# Mutating a nanobody against a Nocardioides N-acetyltransferase

The target is an N-acetyltransferase from Nocardioides.

Target sequence: MSEQVDVELDEARQRFVVTVDGVRAGYAGYELDGAVATLAVTVVDPAFGGRGLATRLADAAFEHARTSGWSVVPACSFMAAHVDKHPELADLVAR

Starting nanobody, numbered sequentially along the chain: QVQLQESGGGLVQAGGSLRLSCAASGGSSLYAVMGWFRQAPGKEREFVAASDDLVDRTYYADSVRGRFTISRDNAKNTVYLEMNSLKPEDTAVYYCAAAPRIAGGYWSPSDVSFWGQGTQVTVSS

Here is the predicted structure of the unmutated complex.
């Protein structure tokens, strides 16, 4: 079977957490102020590098923003670059 | 901006105990690792203990293992250091520290993203 990659929201810690076959491999942390989510940290364990996990975290965060009515401040370099590559996300970006 | 505020330092006699606290504000949930370093007079800042809540592990310097316990209260964004069986050699300024992750169980001061202001612990003989 291929590796199972999942992203879960840990609301208590304000993190999207990516797992590979149940092993926690990284996270994207946010700070929520009203409906504005600042995505300031994206971390992937180097042992799991090169597998697109940071992109999976970004996809989950922006999808959650869309369904929850959030606007996003892409405050870390990965998330800023991700938004630059995906013009369809522009309507979710705070100012 | 993440701010780290230490408390609980003070003067204690050898063999005594202290509990340090470090409350984080402005984004402690963004940094999975919180912990403690210390700096004694004339020495370099050294690692003491860390809690990594991505992988649910704690780490200790050899000099404190078995005497110090790190714990974390996520509801309060606070990390604690219970220091037991204190020795004069534990006298130092203790700094709270936070970082996105820790590699290999060792935490270099250069890997720390945010520092607290420090709290003095003095252990008299």
């Amino acid at each position: 079977m291929s590796e199972q990659v999942d992203v879960e929201l840990d609301e208590a810690r304000q993190r999207f957490v990516v797992t590979v076959d149940g092993v926690r491999a990284g996270y994207a942390g946010y700070e929520l102020d009203g409906a504005v989510a600042t995505l300031a940290v994206t971390v992937v364990d180097p042992a799991f590098g090169g597998r697109g996990l940071a992109t999976r975290l970004a996809d989950a965060a922006f999808e959650h923003a869309r369904t929850s009515g959030w606007s996003v401040v892409p405050a870390c370099s990965f998330m800023a670059a991700h938004v630059d590559k995906h013009p369809e996300l522009a309507d979710l970006v705070a100012r | 901006q993440v701010q780290l505020q230490e408390s609980g330092g003070g003067l204690v006699q050898a063999g005594g105990s202290l509990r340090l606290s470090c409350a984080a504000s402005g984004g402690s949930s963004l940094y999975a690792v919180m912990g403690w370093f210390r700096q004694a007079p004339g020495k370099e800042r050294e690692f003491v203990a860390a809690s990594d809540d991505l992988v649910d592990r704690t780490y200790y310097a050899d000099s404190v293992r078995g005497r110090f316990t790190i714990s974390r209260d996520n509801a309060k964004n606070t990390v604690y250091l219970e220091m037991n069986s204190l020795k004069p050699e534990d006298t130092a300024v203790y700094y709270c520290a936070a970082a996105p992750r820790i590699a290999g169980g060792y935490w270099s001061p250069s890997d720390v993203s945010f520092w607290g202001q420090g709290t003095q612990v003095t252990v008299s003989s």

Every structure and binding outcome here is a computed prediction, with no measurement behind it.

## Round 1: Leu54Phe and Arg101Leu

In the binder's CDR2 loop, Leu54 rests against target Arg24, Gly26 and Tyr27, with a backbone hydrogen bond to Arg24. In CDR3, Arg101 touches target Val43 and Pro46.

Predicted affinity increases, and the double mutant becomes the running best. Phe54 keeps leucine's contacts and adds target Val17 and Ala25, while Leu101 lies against target Asp45. Binder Pro100 and Ala103 also pick up target Val43 and Pro46, respectively. The aromatic ring plausibly covers the target's strands better, although either mutation could account for the gain.

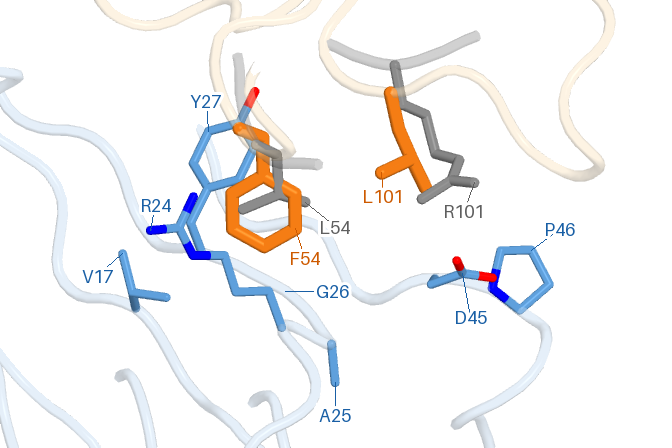
Leu54Phe and Arg101Leu near target Val17, Arg24, Tyr27 and Asp45, with old side chains gray, new ones orange and target residues blue. These views use one predicted model apiece and draw its polar contacts as dashes; a bond that most other predictions lack is treated as absent in the text.

## Round 2: Pro100Asn

Pro100, in CDR3, sits against target Val43 and hydrogen-bonds through its backbone to target Tyr27.

With asparagine, predicted affinity decreases sharply. Both interactions survive, but binder Ala103 leaves target Pro46. A polar amide may suit the valine surface poorly, and the loop may miss proline's rigidity.

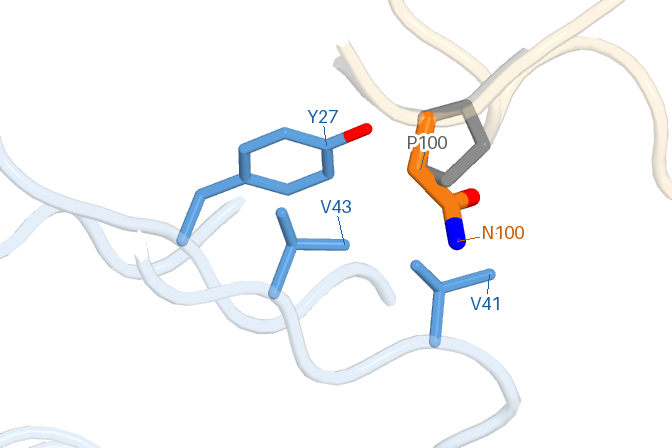
Pro100Asn beside target Tyr27, Val41 and Val43.

## Round 3: Pro100Ile

The same proline, next to target Tyr27 and Val43, now becomes isoleucine.

The result is a large decrease in predicted affinity, and the binder has no reliable modeled position. Hydrophobicity alone seems insufficient: isoleucine branches right beside the backbone, which this loop may not accommodate.

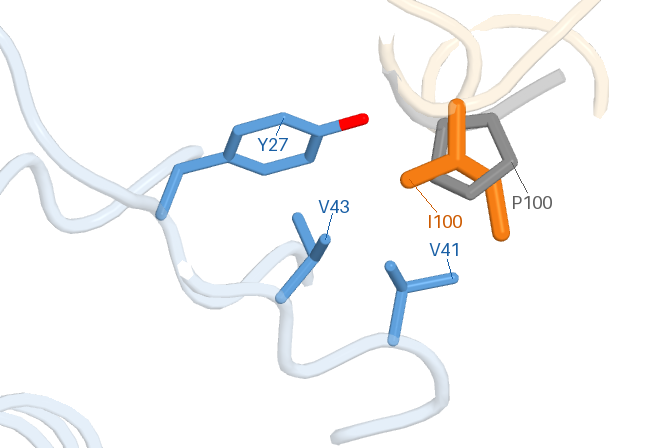
Pro100Ile with target Tyr27, Val41 and Val43.

## Round 4: Phe54Met and Pro100Ile

Binder Phe54 covers target Val17 and the stretch from Arg24 to Tyr27, while binder Pro100 meets target Tyr27 and Val43.

Replacing both decreases predicted affinity steeply and leaves the complex uncertain. Pro100Ile does that by itself, so this round says little about methionine at position 54.

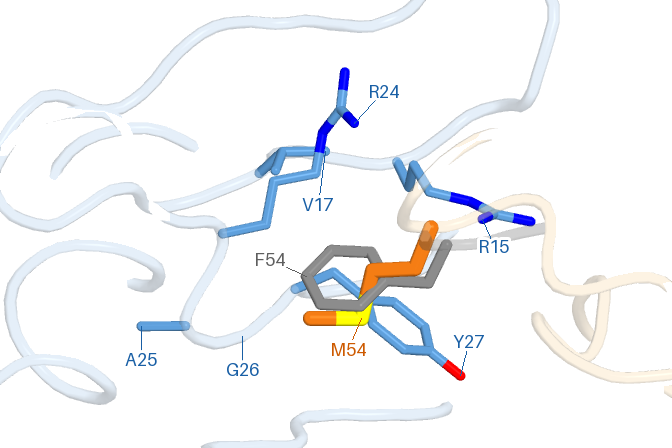
Phe54Met near target Arg15, Val17 and Arg24 through Tyr27.

## Round 5: Gly27Ala and Ser28Asp

In the binder's CDR1, Gly27 only grazes target Glu31, and Ser28 has no lasting partner.

Predicted affinity decreases. Neither new residue changes that picture, though binder Ala103 loses target Pro46. The aspartate might be repelled by Glu31, or the loop might need glycine's flexibility, but the pair cannot separate these ideas.

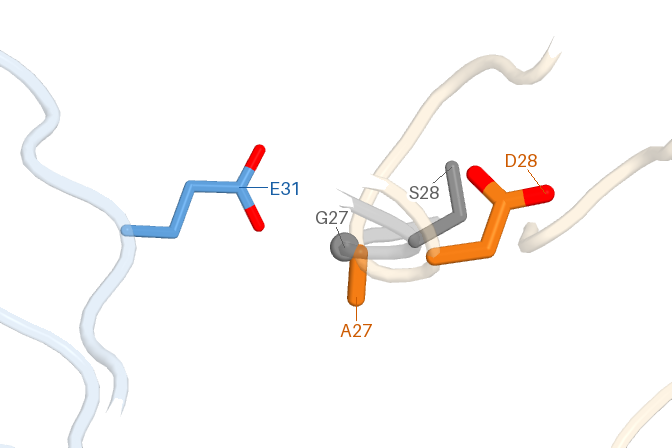
Gly27Ala and Ser28Asp near target Glu31.

## Round 6: Pro100Met

Methionine takes the place of binder Pro100, against target Tyr27 and Val43.

Predicted affinity is essentially unchanged, and the running best keeps proline. Met100 preserves both interactions and also reaches target Val41. Taken with asparagine and isoleucine, this suggests that the site accepts nonpolar side chains that do not branch beside the backbone.

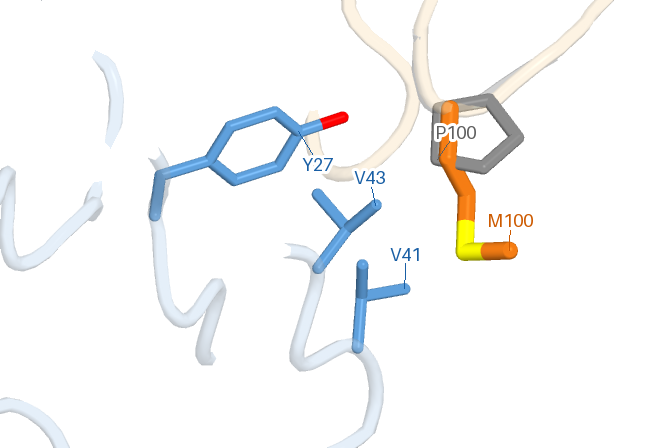
Pro100Met alongside target Tyr27, Val41 and Val43.

## Round 7: Phe54Asn

The binder's Phe54 ring, spread over target Val17 and Arg24 through Tyr27, gives way to a small amide.

Predicted affinity decreases greatly. Asn54 retains only the backbone hydrogen bond to Arg24 and contact with Tyr27, and binder Leu101 loses target Asp45. This single mutation supports the idea that the patch needs broad nonpolar coverage.

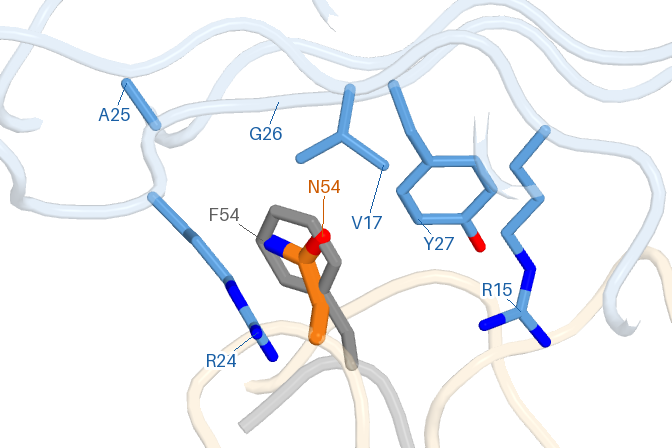
Phe54Asn facing target Val17 and Arg24 through Tyr27.

## Round 8: Gly27Leu and Leu101Arg

Binder Gly27, which brushes target Glu31, becomes leucine. Binder Leu101, against target Asp45, returns to arginine.

A steep decrease in predicted affinity follows, with no dependable placement of the binder. Since the starting design docks with Arg101, suspicion falls on added bulk at position 27, though that mutation is not tested alone.

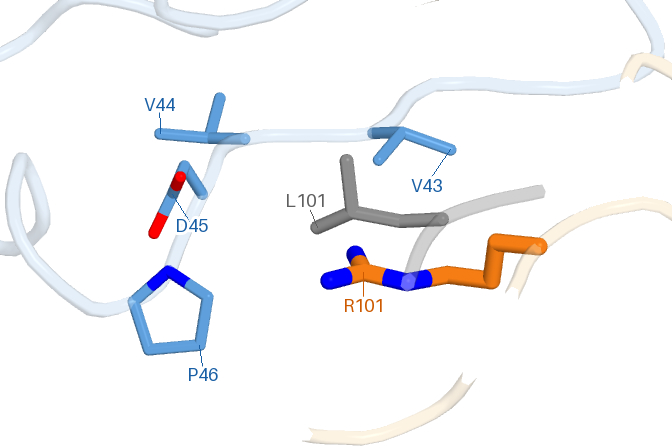
Leu101Arg beside target Val43, Val44, Asp45 and Pro46.

## Round 9: Asp111Glu

Asp111, in CDR3, makes no persistent contact with the target.

Predicted affinity holds about level, and the mutation is not kept. Glu111 also stays clear of the target, so a longer side chain with the same charge probably matters little.

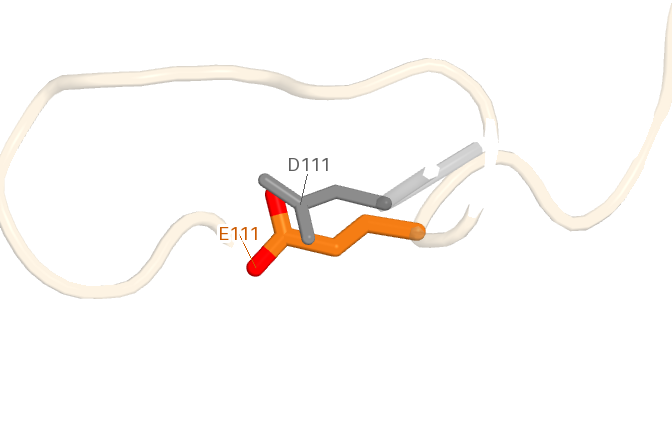
Asp111Glu, with no target residue close enough to draw.

## Round 10: Asp53Trp and Phe54Met

In CDR2, Asp53 forms salt bridges with target Arg13 and Arg15. Its neighbor Phe54 covers the patch around target Val17 and Tyr27.

Together the mutations decrease predicted affinity sharply, and no trustworthy arrangement emerges. Tryptophan cannot replace the charge pairing, which is a likely cause, but losing the phenylalanine ring may also contribute.

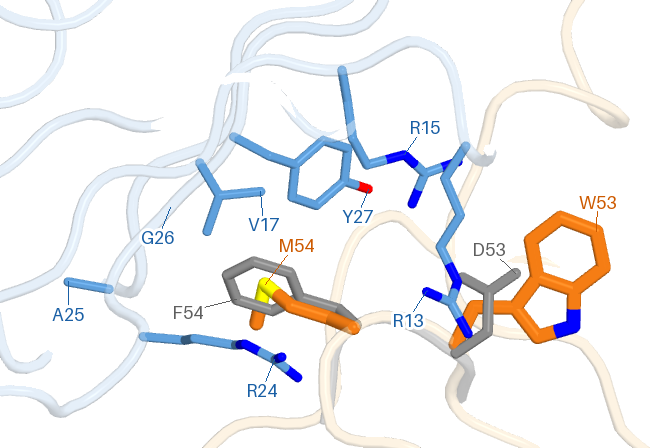
Asp53Trp and Phe54Met with target Arg13, Arg15, Val17 and Tyr27.

## Round 11: Leu30Trp and Ala32Tyr

In CDR1, Leu30 nestles among target Gly29, Tyr30, Glu31, Ala40 and Val41, and binder Ala32 touches target Tyr27. Both make backbone hydrogen bonds to Tyr27.

Predicted affinity decreases by a wide margin, and the binder's position becomes unclear. Large aromatic rings probably crowd a region where the loop lies close to the target, though either one could be responsible.

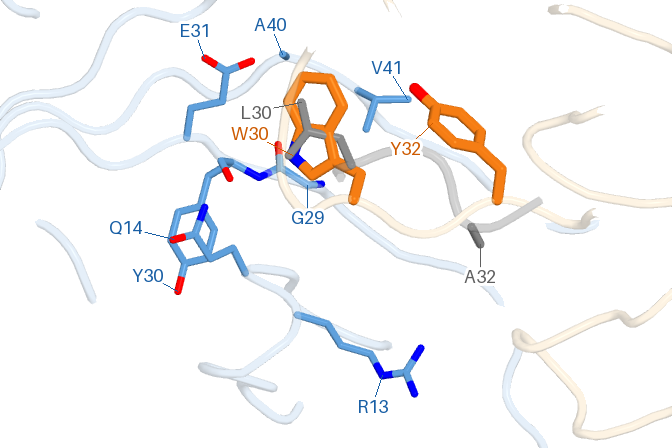
Leu30Trp and Ala32Tyr near target Gly29, Tyr30, Glu31, Ala40 and Val41.

## Round 12: Ser28Lys

Binder Ser28, which lacks a stable target contact, becomes lysine.

There is little change in predicted affinity, so serine stays. Lys28 touches target Gln14 and forms a backbone hydrogen bond to target Glu31. Binder Ser29 gains hydrogen bonds to target Tyr30 and Glu31, and binder Pro100 reaches target Val41. The contacts do not explain why these additions bring no benefit.

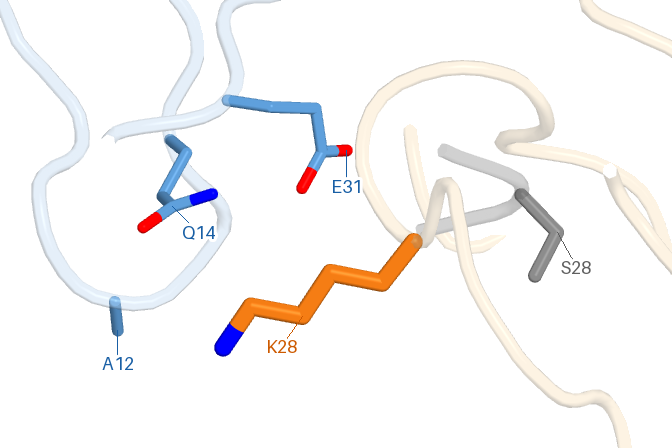
Ser28Lys near target Ala12, Gln14 and Glu31.

## Round 13: Leu101Glu

Binder Leu101, resting on target Asp45, becomes glutamate.

This decreases predicted affinity. Glu101 touches target Val43 instead, while binder Pro100 loses Val43 and binder Ala103 loses target Pro46. Repulsion from Asp45 may be displacing this stretch of CDR3.

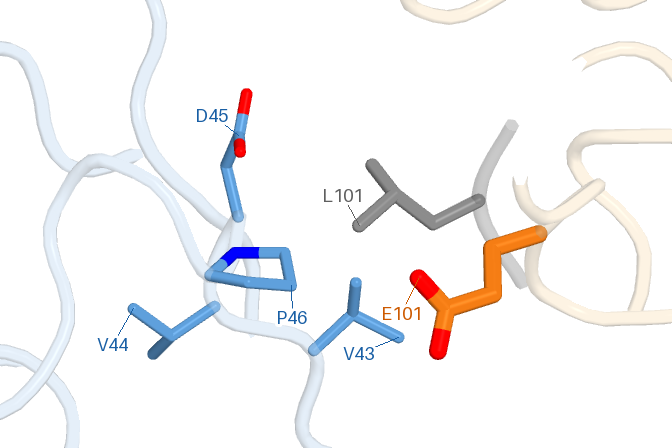
Leu101Glu with target Val43 through Pro46.

## Round 14: Trp107Leu

Trp107 lies in CDR3 and has no consistent contact with the target.

With leucine there, predicted affinity increases, making this the new running best. Leu107 does not engage the target either, but CDR1's contacts shift. Binder Ser28 gains a backbone hydrogen bond to target Arg15, and binder Ser29 touches target Gln14 and hydrogen-bonds to the backbone of target Tyr30. Binder Leu30 gives up target Tyr27, Gly29 and Tyr30. The benefit seems indirect, perhaps arising from loop shape.

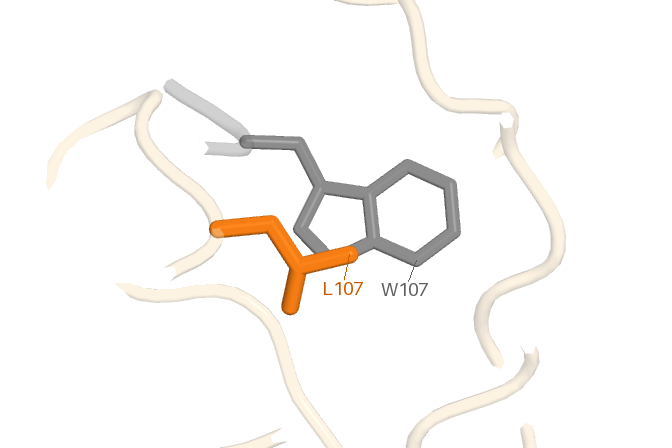
Trp107Leu, with no target residue near enough to show.

## Round 15: Leu101Asp

In the new running best, Leu101 leans on target Val43.

Aspartate brings a decrease in predicted affinity. It still touches Val43, but binder Pro100 and Ala103 lose the same contacts as with glutamate. Binder Asp53 also loses its packing against target Arg13, while binder Ser29 gains target Gly29. That both acids fare poorly suggests a cost for negative charge near target Asp45.

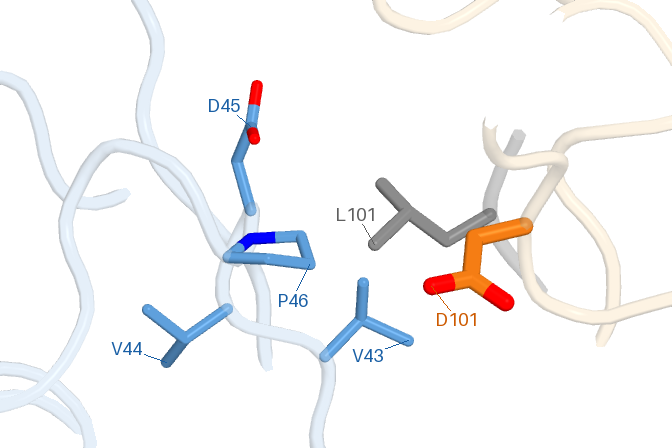
Leu101Asp beside target Val43 through Pro46.

## Round 16: Ser29Thr and Leu30Ile

Binder Ser29 touches target Gln14 and hydrogen-bonds with target Arg15 and Tyr30. Binder Leu30 sits against target Glu31 and Val41.

Predicted affinity decreases for the pair. Thr29 keeps only its Arg15 bond, although Ile30 adds contacts with target Arg15, Gly29 and Tyr30. Among other shifts, binder Ser28 loses its Arg15 bond, and binder Arg72 brings a like charge near Arg15. Branching beside the backbone may distort CDR1, but neither mutation can be singled out.

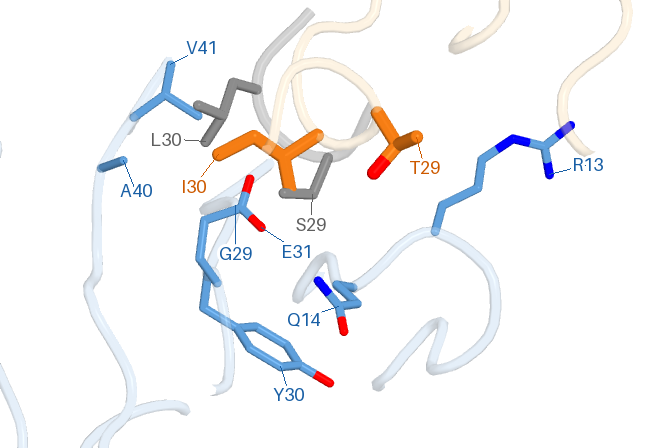
Ser29Thr and Leu30Ile near target Gln14, Tyr30, Glu31 and Val41.

## The overall best design

The best design comes from round 14 and carries Leu54Phe, Arg101Leu and Trp107Leu. Its predicted affinity is far higher than the starting nanobody's, and its interface is modeled with confidence.

Final sequence: QVQLQESGGGLVQAGGSLRLSCAASGGSSLYAVMGWFRQAPGKEREFVAASDDFVDRTYYADSVRGRFTISRDNAKNTVYLEMNSLKPEDTAVYYCAAAPLIAGGYLSPSDVSFWGQGTQVTVSS

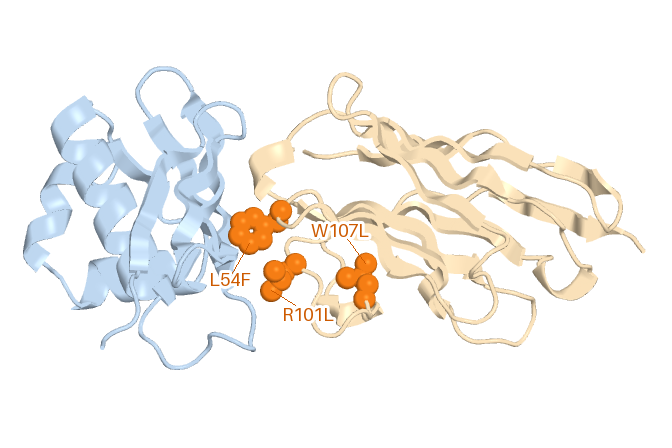
The final complex, with the target pale blue, the binder pale orange and side chains that differ from the start as orange spheres.

## What this target wants

In the binder's CDR2, the predictions favor a broad hydrophobic side chain at position 54, with phenylalanine covering target Val17 and Arg24 through Tyr27. Asparagine is a poor substitute. An acid at binder position 53 pairs with target Arg13 and Arg15 and looks worth keeping, though it is never changed alone.

In CDR3, they favor proline or methionine at position 100, against target Tyr27, Val41 and Val43, and strongly disfavor asparagine and isoleucine. Leucine suits position 101, where acids are best avoided. Leucine also beats tryptophan at position 107, despite having no stable target contact.

In CDR1, they favor keeping Gly27, Ser29, Leu30 and Ala32, in a loop that hydrogen-bonds to target Arg15, Tyr27 and Tyr30. Binder position 28 tolerates lysine. Added bulk or branching near the backbone elsewhere in this loop appears costly, although that evidence comes entirely from paired mutations.